The target is a winged helix-turn-helix transcriptional regulator from Corynebacterium.

Target sequence: MPHSTPTTAELAARLTALEERVSELEHGATTEKTIDAAAAGTVHFSGEVALPMGEVKYQWVRPVDLLIETAWEDSFSRISALAHPLRAQILRHLLRQAASVAELVSAEVVSSAGTAYHHISALETAGWVVKQRGVYSIPPARIVPLLCLIACGENH

Starting minibinder sequence: DDYIKLELEVDADQDADSILELMKNLRKEFKDFNLKFKLEESEDGKKITLYMVGVRKTEEELEQ

Predicted starting complex, target first:
């Protein structure tokens, strides 16, 4: 094998290191105790998404009576952050690839860095994007919910 | 039922700190849930899949 590929030992060491770090995190997680069947029924939303940057499978099940009782103002505040054409263009780009502000301007998704920061700040505050080392991406747990919202807004 | 399931596939050469940061962010986002994580490596060793399952904490657990 003339190419540089990880050896079996290197892969085993990397997996062991990850498992040790995950085990440490799981120490704080408790097991079990499901709440049994919701009397008013449930709402399900799910998706299997294969994007250029990776695959995500997602499922969330919510009791109807808890959804009725939740603070809808908070939910609508986060949803309303999506209601802007430039933010839609930014999110569409980020579904294909994570990007810095400079990359969004260079790709002509936004006209200027100032405009980009304005809209990205609103999306970040609402939890639709995160920043890591100057690069913005959609949190994996937000990808399917975002696409569900787009689908729910479609005309018949 | 009040649960979430998430499955994320990432490159196996990704920095372990990046995976741990992802788990930290998920625990923060789903703080009202009891979460379980599992990592699984692909047969060719090039991909790692992060599985997450969460069930909402009971009122008793939230009060502790």
């Amino acid at each position: 094998m003339p190419h540089s590929t990880p050896t079996t030992a290197e892969l085993a060491a990397r997996l062991t290191a990850l498992e040790e770090r995950v085990s440490e995190l799981e120490h704080g997680a408790t097991t079990e105790k499901t709440i049994d069947a919701a009397a008013a029924g449930t709402v399900h939303f799910s998706g299997e998404v294969a994007l250029p940057m990776g695959e995500v499978k997602y499922q969330w099940v919510r009791p109807v009576d808890l959804l009725i009782e939740t603070a809808w103002e908070d939910s609508f505040s986060r949803i309303s952050a999506l209601a802007h054409p430039l933010r839609a263009q930014i999110l569409r780009h980020l579904l294909r690839q994570a990007a810095s502000v400079a990359e969004l301007v260079s790709a002509e998704v936004v006209s200027s860095a100032g405009t980009a920061y304005h809209h990205i700040s609103a999306l970040e505050t609402a939890g639709w994007v995160v920043k890591q080392r100057g690069v913005y991406s959609i949190p994996p747990a937000r990808i399917v919910p975002l696409l569900c919202l787009i689908a729910c807004g479609e005309n018949h | 039922d009040d649960y979430i399931k998430l499955e994320l596939e990432v490159d196996a050469d990704q920095d372990a700190d990046s995976i741990l940061e992802l788990m930290k962010n998920l625990r923060k986002e789903f703080k009202d849930f009891n979460l379980k994580f599992k990592l699984e490596e692909s047969e060719d060793g090039k991909k790692i899949t992060l599985y997450m399952v969460g069930v909402r904490k009971t009122e008793e657990e939230l009060e502790q």

All structures and binding effects described here are computed, not measured.

In the binder's first strand, Ile4 rests against target Tyr58 and Trp60. With Ile4Val, is predicted binding tightened or loosened?

Result: Tightened, by the look of it, and the mutation is carried forward. Val4 keeps the contact with Tyr58 but leaves Trp60 as the binder shifts. Both side chains suit a strand, and the smaller may let it settle more comfortably, though the contacts alone do not explain the gain.

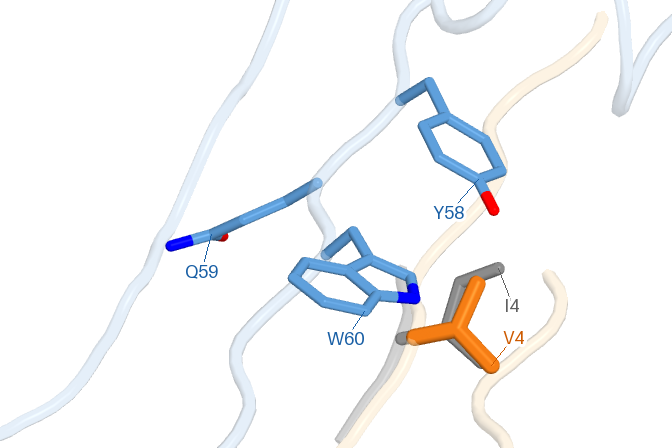
Ile4Val beside target Tyr58, Gln59 and Trp60, with the old side chain gray, the new one orange and target residues blue. Here and below, any dashes link polar atoms that lie close in one sampled model; the description keeps to bonds found in a majority of the models.

Binder Tyr3 lies against target Gln59 and Val61, hydrogen-bonding to the first and pairing backbones with the second. Binder Arg56, in the third strand, sits against target Arg62 despite their like charges. Is the Tyr3Leu, Arg56Ala mutant predicted to be the better binder?

Result: No, predicted worse. The binder docks differently, with Leu3 only grazing target residues 61 to 63 and Ala56 making no lasting contact. Any relief of repulsion may be outweighed by losing the tyrosine's contacts, but the two effects cannot be separated.

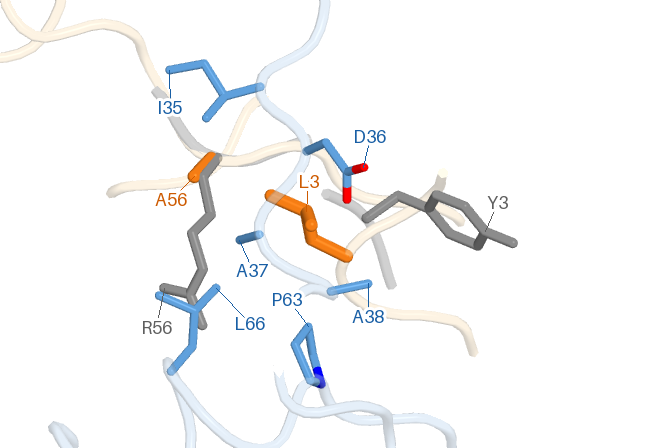
Tyr3Leu and Arg56Ala near target Ile35 to Ala38, Pro63 and Leu66, with the old binder overlaid on the new pose.

Binder Lys5 and Glu9 pair through their backbones with target Gln59 and Glu55, while Ser18, in the binder's first helix, has no stable partner. Would you keep the Lys5Ile, Glu9Val, Ser18Ile mutant or drop it?

Result: Drop it; predicted binding suffers. Both backbone bonds survive, Val9 leans on Glu55, and Ile18 brushes target Arg133. Perhaps the hydrophobic side chains gain little among such polar neighbors.

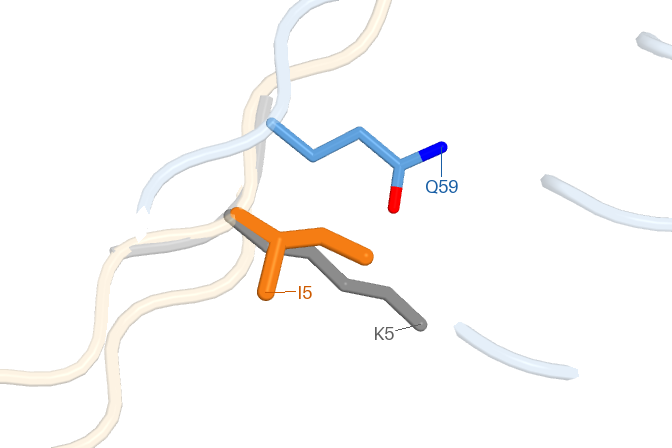
Lys5Ile beside target Gln59, with the old binder overlaid on the new pose.

Glu29, in the binder's first helix, forms a salt bridge with target Arg142. Which label fits Glu29Ile: beneficial, detrimental or neutral?

Result: Detrimental, as modelled. Ile29 touches target Pro139 and Arg142, but nonpolar contact apparently does not replace the charge pair.

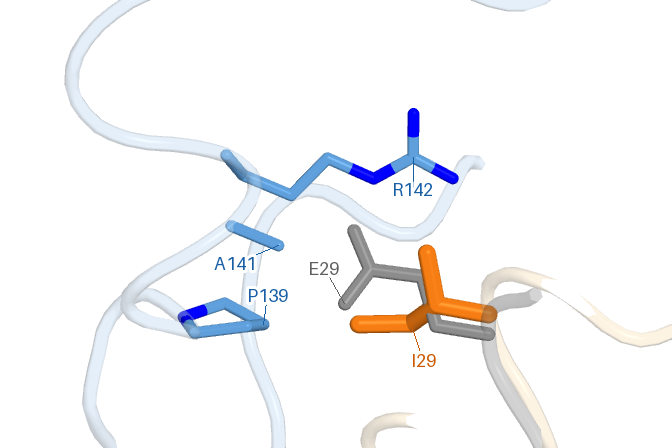
Glu29Ile near target Pro139, Ala141 and Arg142, with the old binder overlaid on the new pose.

Return to binder Tyr3, on target Gln59 and Val61, and binder Arg56, against target Arg62. Suppose Tyr3Met and Arg56Tyr are present. Would this be a poorer binder?

Result: Yes, a poorer one is predicted. Met3 keeps only the backbone bond to Val61, Tyr56 hardly reaches Arg62, and binder Asp2 loses its salt bridge to that arginine. The lost packing and lost charge pair could both contribute.

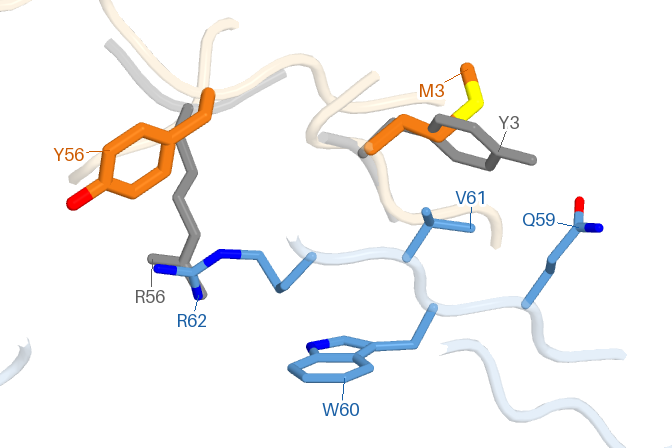
Tyr3Met and Arg56Tyr beside target Gln59, Trp60, Val61 and Arg62.

While binder Tyr3 covers target Gln59 and Val61, Phe30 reaches from a binder loop to target Ala141. Does the Tyr3Thr, Phe30Tyr mutant retain less predicted affinity than the best design so far?

Result: Yes, far less. No reliable bound arrangement emerges, so there are no new contacts to read. Threonine may be too short to stand in for the ring, or the added hydroxyl may be unwelcome beside nonpolar Ala141.

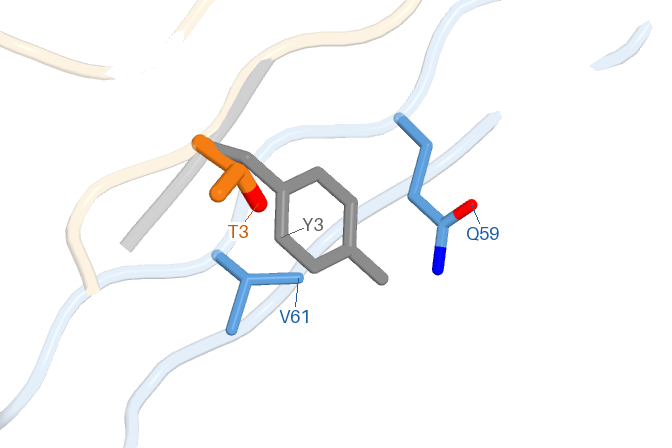
Tyr3Thr near target Gln59 and Val61, with the mutant overlaid on the earlier design's pose.

Binder Asp1 skims target Thr42 and residues 61 to 63, binder Tyr3 holds target Gln59 and Val61, and binder Leu6 nestles against target Tyr58 and Ala141. With Asp1Leu, Tyr3Gln and Leu6Val, is binding tightened or loosened?

Result: Greatly loosened, in the prediction. Leu1 makes only glancing contact, Gln3 keeps just the backbone bond, and Val6 reaches Tyr58 but not Ala141. Binder Asp2 gains a hydrogen bond to target Trp60, and binder Leu8 meets target Val56, yet these seemingly cannot offset the thinner packing at positions 3 and 6.

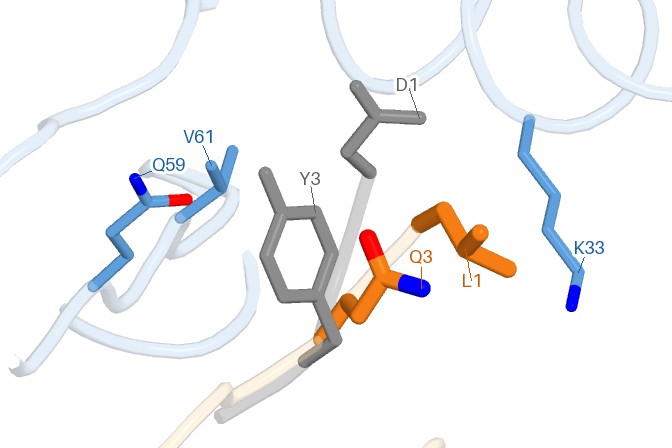
Tyr3Gln and Asp1Leu near target Lys33, Gln59 and Val61.

Binder Glu7 lies against target Lys57 and pairs with its backbone. Binder Leu8 rests on target Pro140, and Leu26, in the binder's first helix, just reaches target Ala141. Is the Glu7Arg, Leu8Phe, Leu26Trp mutant predicted to be the better binder?

Result: No, predicted far worse, with no dependable placement on the target. Arginine would put a positive charge beside Lys57, and two larger rings could crowd the interface or the binder's core. Any of these might be responsible.

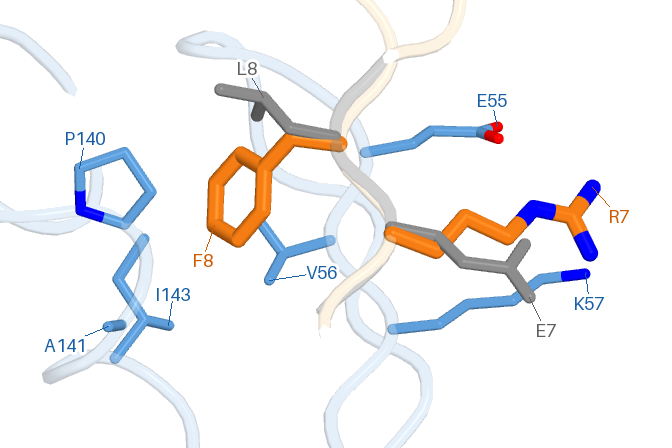
Glu7Arg and Leu8Phe near target Glu55 to Lys57, Pro140, Ala141 and Ile143, with the mutant overlaid on the earlier design's pose.

Consider again binder Asp1, loosely touching the target around Val61, and binder Glu7, alongside target Lys57. Would you keep the Asp1Tyr, Glu7Arg mutant or drop it?

Result: Drop it; computed binding suffers severely, and again the binder cannot be placed with confidence. Both Glu7Arg mutants fare badly, which suggests repulsion from Lys57, although neither tests that mutation alone.

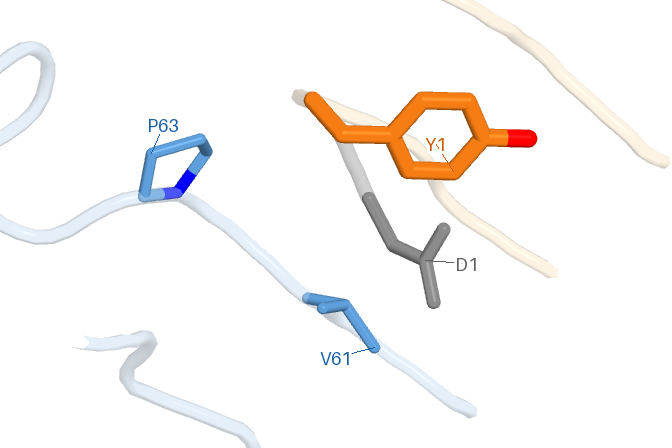
Asp1Tyr near target Val61 and Pro63, with the mutant overlaid on the earlier design's pose.

Asp2, just before the binder's first strand, forms a salt bridge with target Arg62 and touches target Pro63. Is Asp2Tyr beneficial, detrimental or neutral?

Result: Detrimental, by prediction. Tyr2 spreads over target Arg62, Pro63 and Leu66, and binder Lys36 meets target Val22. As at position 29, added packing seems a poor trade for a salt bridge to arginine.

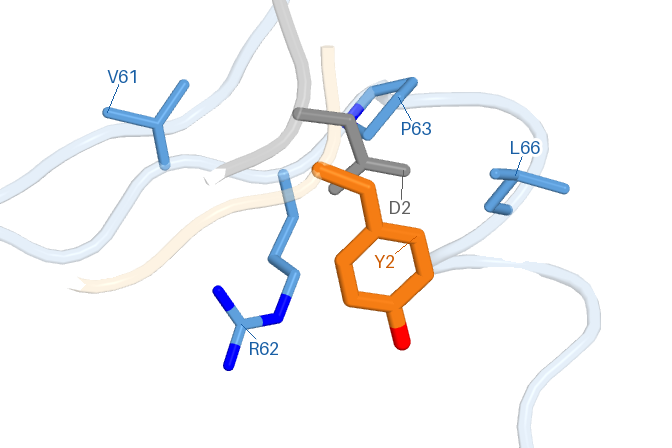
Asp2Tyr near target Val61, Arg62, Pro63 and Leu66, with the old binder overlaid on the new pose.

Binder Glu7 and Glu9 pair backbones with target Lys57 and Glu55, the latter pairing bringing two negative charges close. Suppose Glu7Leu and Glu9Ala are present. Would this be a poorer binder?

Result: No, it is predicted to be about as good as before, and the best design so far stands. Both backbone bonds persist, and Leu7 still lies on Lys57. Elsewhere, binder Leu20 meets target Pro6 and Leu11, and binder Lys36 meets target Val22. Backbone pairing may matter more here than the glutamates do, or opposing effects may cancel.

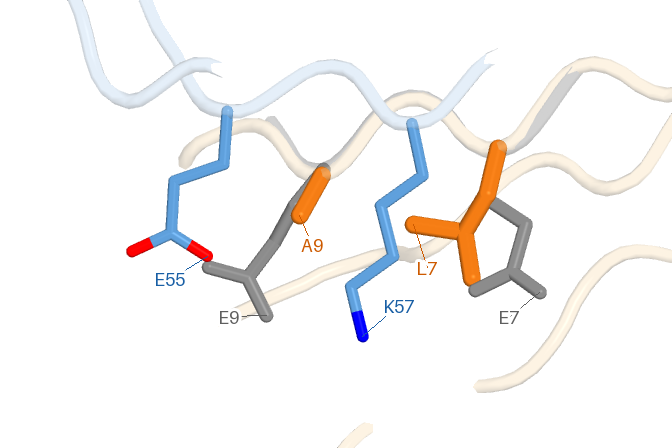
Glu7Leu and Glu9Ala beside target Glu55 and Lys57, with the old binder overlaid on the new pose.

Binder Asp1 grazes the target around Val61. In the binder's first helix, Ser18 has no lasting contact and Glu21 only brushes target Gln132. Does the Asp1Ser, Ser18Tyr, Glu21Asn mutant retain less predicted affinity than the best design so far?

Result: No, it holds more, and all three mutations are carried forward. Ser1 makes the same light contacts, Tyr18 skims target Pro140, Asn21 settles against Gln132, and binder Leu39 meets target Leu11. A closer fit of the helix is plausible, but no single mutation can take the credit.

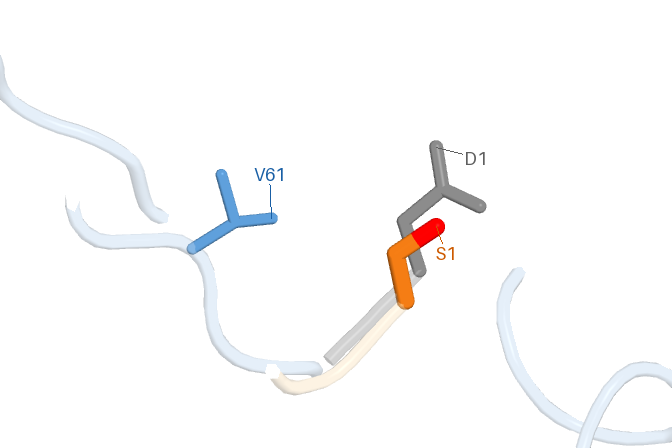
Asp1Ser near target Val61, with the old binder overlaid on the new pose.

Target Arg62 has an opposite charge beside it in binder Asp2, which also touches target Pro63, and a like charge in binder Arg56. With Asp2Phe and Arg56Glu, is binding tightened or loosened?

Result: Sharply loosened, as computed, with no trustworthy complex to inspect. Glu56 could in principle attract Arg62, but it apparently cannot make up for removing the aspartate.

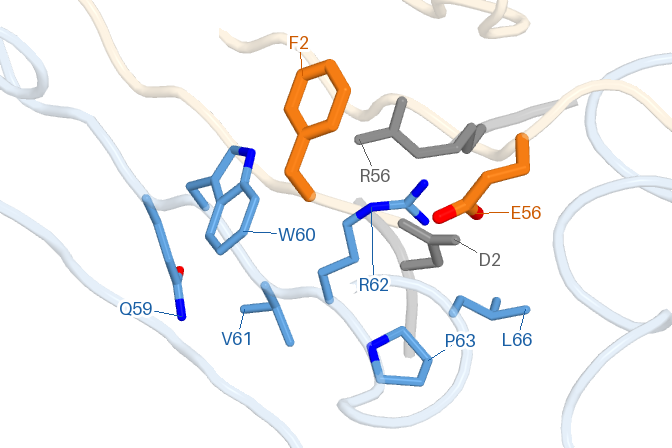
Asp2Phe and Arg56Glu near target Gln59 to Pro63 and Leu66, with the mutant overlaid on the earlier design's pose.

Binder Ser1 lightly touches target Thr42 and residues 61 to 63, and Ala16, in the binder's first helix, sits against target Pro6. Is the Ser1Val, Ala16Gly mutant predicted to be the better binder?

Result: No, predicted worse. Val1 stays peripheral and Gly16 loses Pro6. As the binder shifts, its Asp2 and Val4 gain contacts while its Leu6, Leu39 and Arg56 lose some. Glycine also tends to destabilize helices, which may add to the cost.

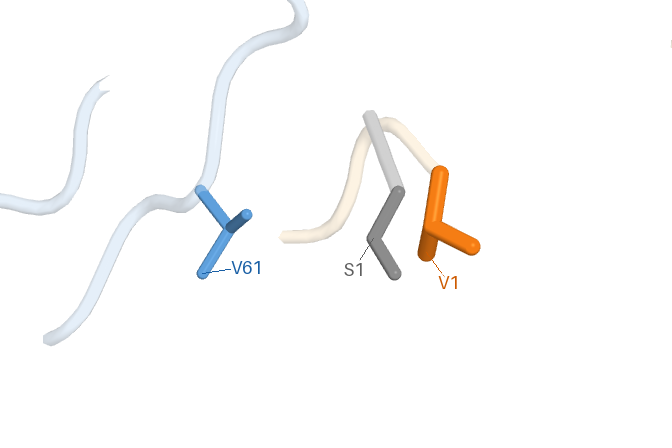
Ser1Val beside target Val61.

Neither Gln14, in a binder loop, nor Phe33, in its second strand, now touches the target consistently. Would you keep the Gln14Ile, Phe33Tyr mutant or drop it?

Result: Keep it; predicted binding improves, and both mutations stay. Ile14 remains out of contact, while Tyr33 hydrogen-bonds to target Trp60 and Arg62. Binder Asn21 gains a hydrogen bond to target Gln132, and binder Val4 and Phe30 meet target Tyr58 and Trp60, respectively, though some other contacts go. The new hydroxyl is a tempting explanation, but it is not tested alone.

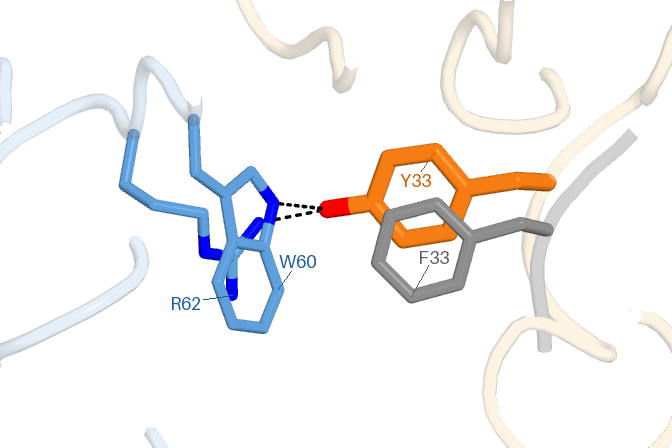
Phe33Tyr beside target Trp60 and Arg62.

Asn25, in the binder's first helix, scarcely reaches target Val130, and Glu40, in its second strand, has no regular target partner. Which label fits Asn25Trp with Glu40Ala: beneficial, detrimental or neutral?

Result: Beneficial, as modelled, and both are carried forward. Trp25 lies across target Val130, Pro139, Ala141 and Arg142, and binder Leu6 regains Ala141. The broad ring probably covers a largely nonpolar patch that asparagine leaves open. Ala40 stays off the interface, though an indirect contribution is possible.

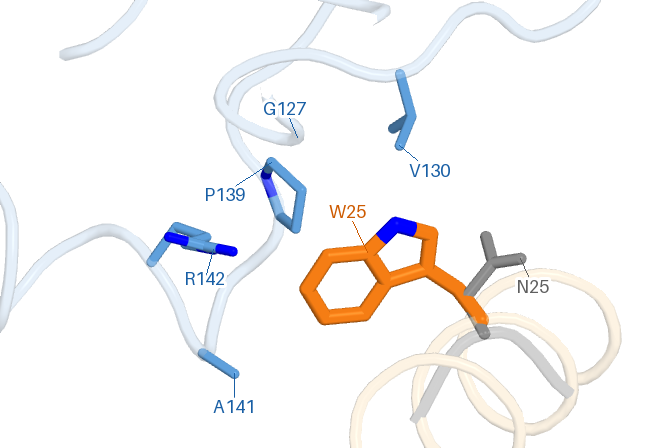
Asn25Trp among target Gly127, Val130, Pro139, Ala141 and Arg142.

Binder Tyr18 now rests on target Met53. Suppose Tyr18Gln is present. Would this be a poorer binder?

Result: Yes, a poorer one is expected. Gln18 contacts target Gln132 instead. An aromatic ring probably suits methionine's nonpolar, sulfur-containing side chain better than an amide does.

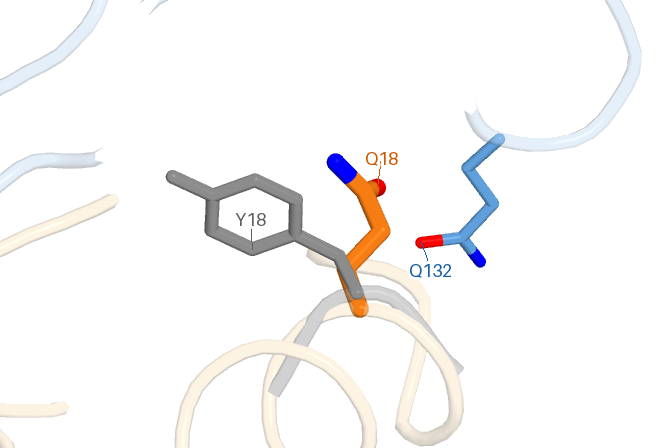
Tyr18Gln near target Gln132, with the old binder overlaid on the new pose.

Binder Tyr3 still lies on target Gln59 and Val61, and Leu22, in the binder's first helix, sits on target Pro140. Does the Tyr3His, Leu22Met mutant retain less predicted affinity than the best design so far?

Result: Yes, it retains less. His3 keeps its packing and backbone bond with Val61 but loses Gln59. Met22 touches target Pro139 as well as Pro140, and binder Tyr33 leans on target Trp60. The smaller ring at position 3 may be the cost, although the flexible methionine could share the blame.

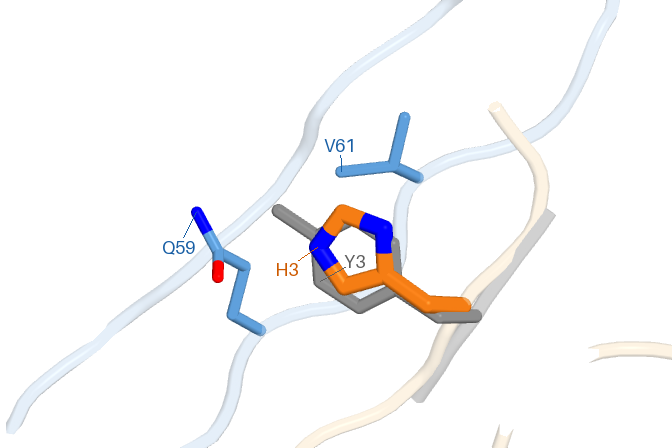
Tyr3His beside target Gln59 and Val61.

The best design overall carries Asp1Ser, Ile4Val, Gln14Ile, Ser18Tyr, Glu21Asn, Asn25Trp, Phe33Tyr and Glu40Ala, and is predicted to bind far better than the starting design.

Final sequence: SDYVKLELEVDADIDADYILNLMKWLRKEFKDYNLKFKLAESEDGKKITLYMVGVRKTEEELEQ

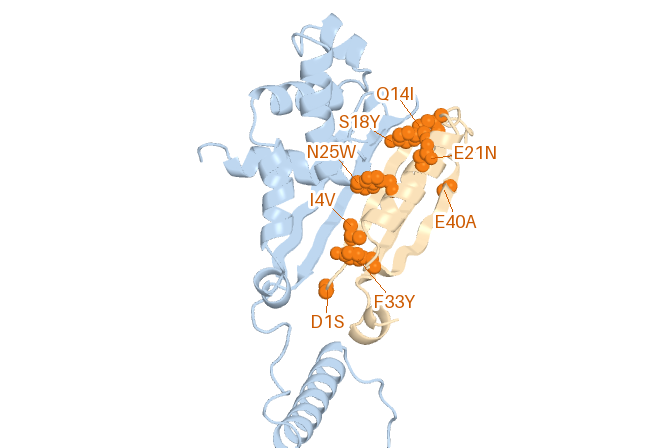
The whole final complex, with the target pale blue, the binder pale orange and side chains that differ from the start as orange spheres.

So what does this target want from a binder? The predictions favor a strand whose positions 3, 5, 7 and 9 pair backbones with target Val61, Gln59, Lys57 and Glu55. Between them, aliphatic side chains supply the packing: binder Val4 and Leu6 on target Tyr58, and binder Leu8 on target Met53 and Pro140. Tyrosine appears preferred at position 3, since every mutant replacing it fares worse, though each carries other mutations too.

Along the binder's first helix, the predictions favor an aromatic ring at 18 for target Met53, a small amide at 21 for target Gln132, leucine at 22 for target Pro140, and tryptophan at 25 for the patch around target Val130 and Pro139. Binder Asn21, Trp25 and Tyr33 all arrive with other mutations, and Tyr33's hydrogen bonds do not persist in the final complex. Acidic side chains are favored at binder positions 2 and 29, opposite target Arg62 and Arg142, and binder Asp15 and Asp17 form untested salt bridges with target Arg133.

Above all, the predictions argue against trading the salt bridges at 2 and 29 for hydrophobic contact. With less certainty, they also argue against a positive charge at 7, bulky rings at 8 and 26, and glycine at 16.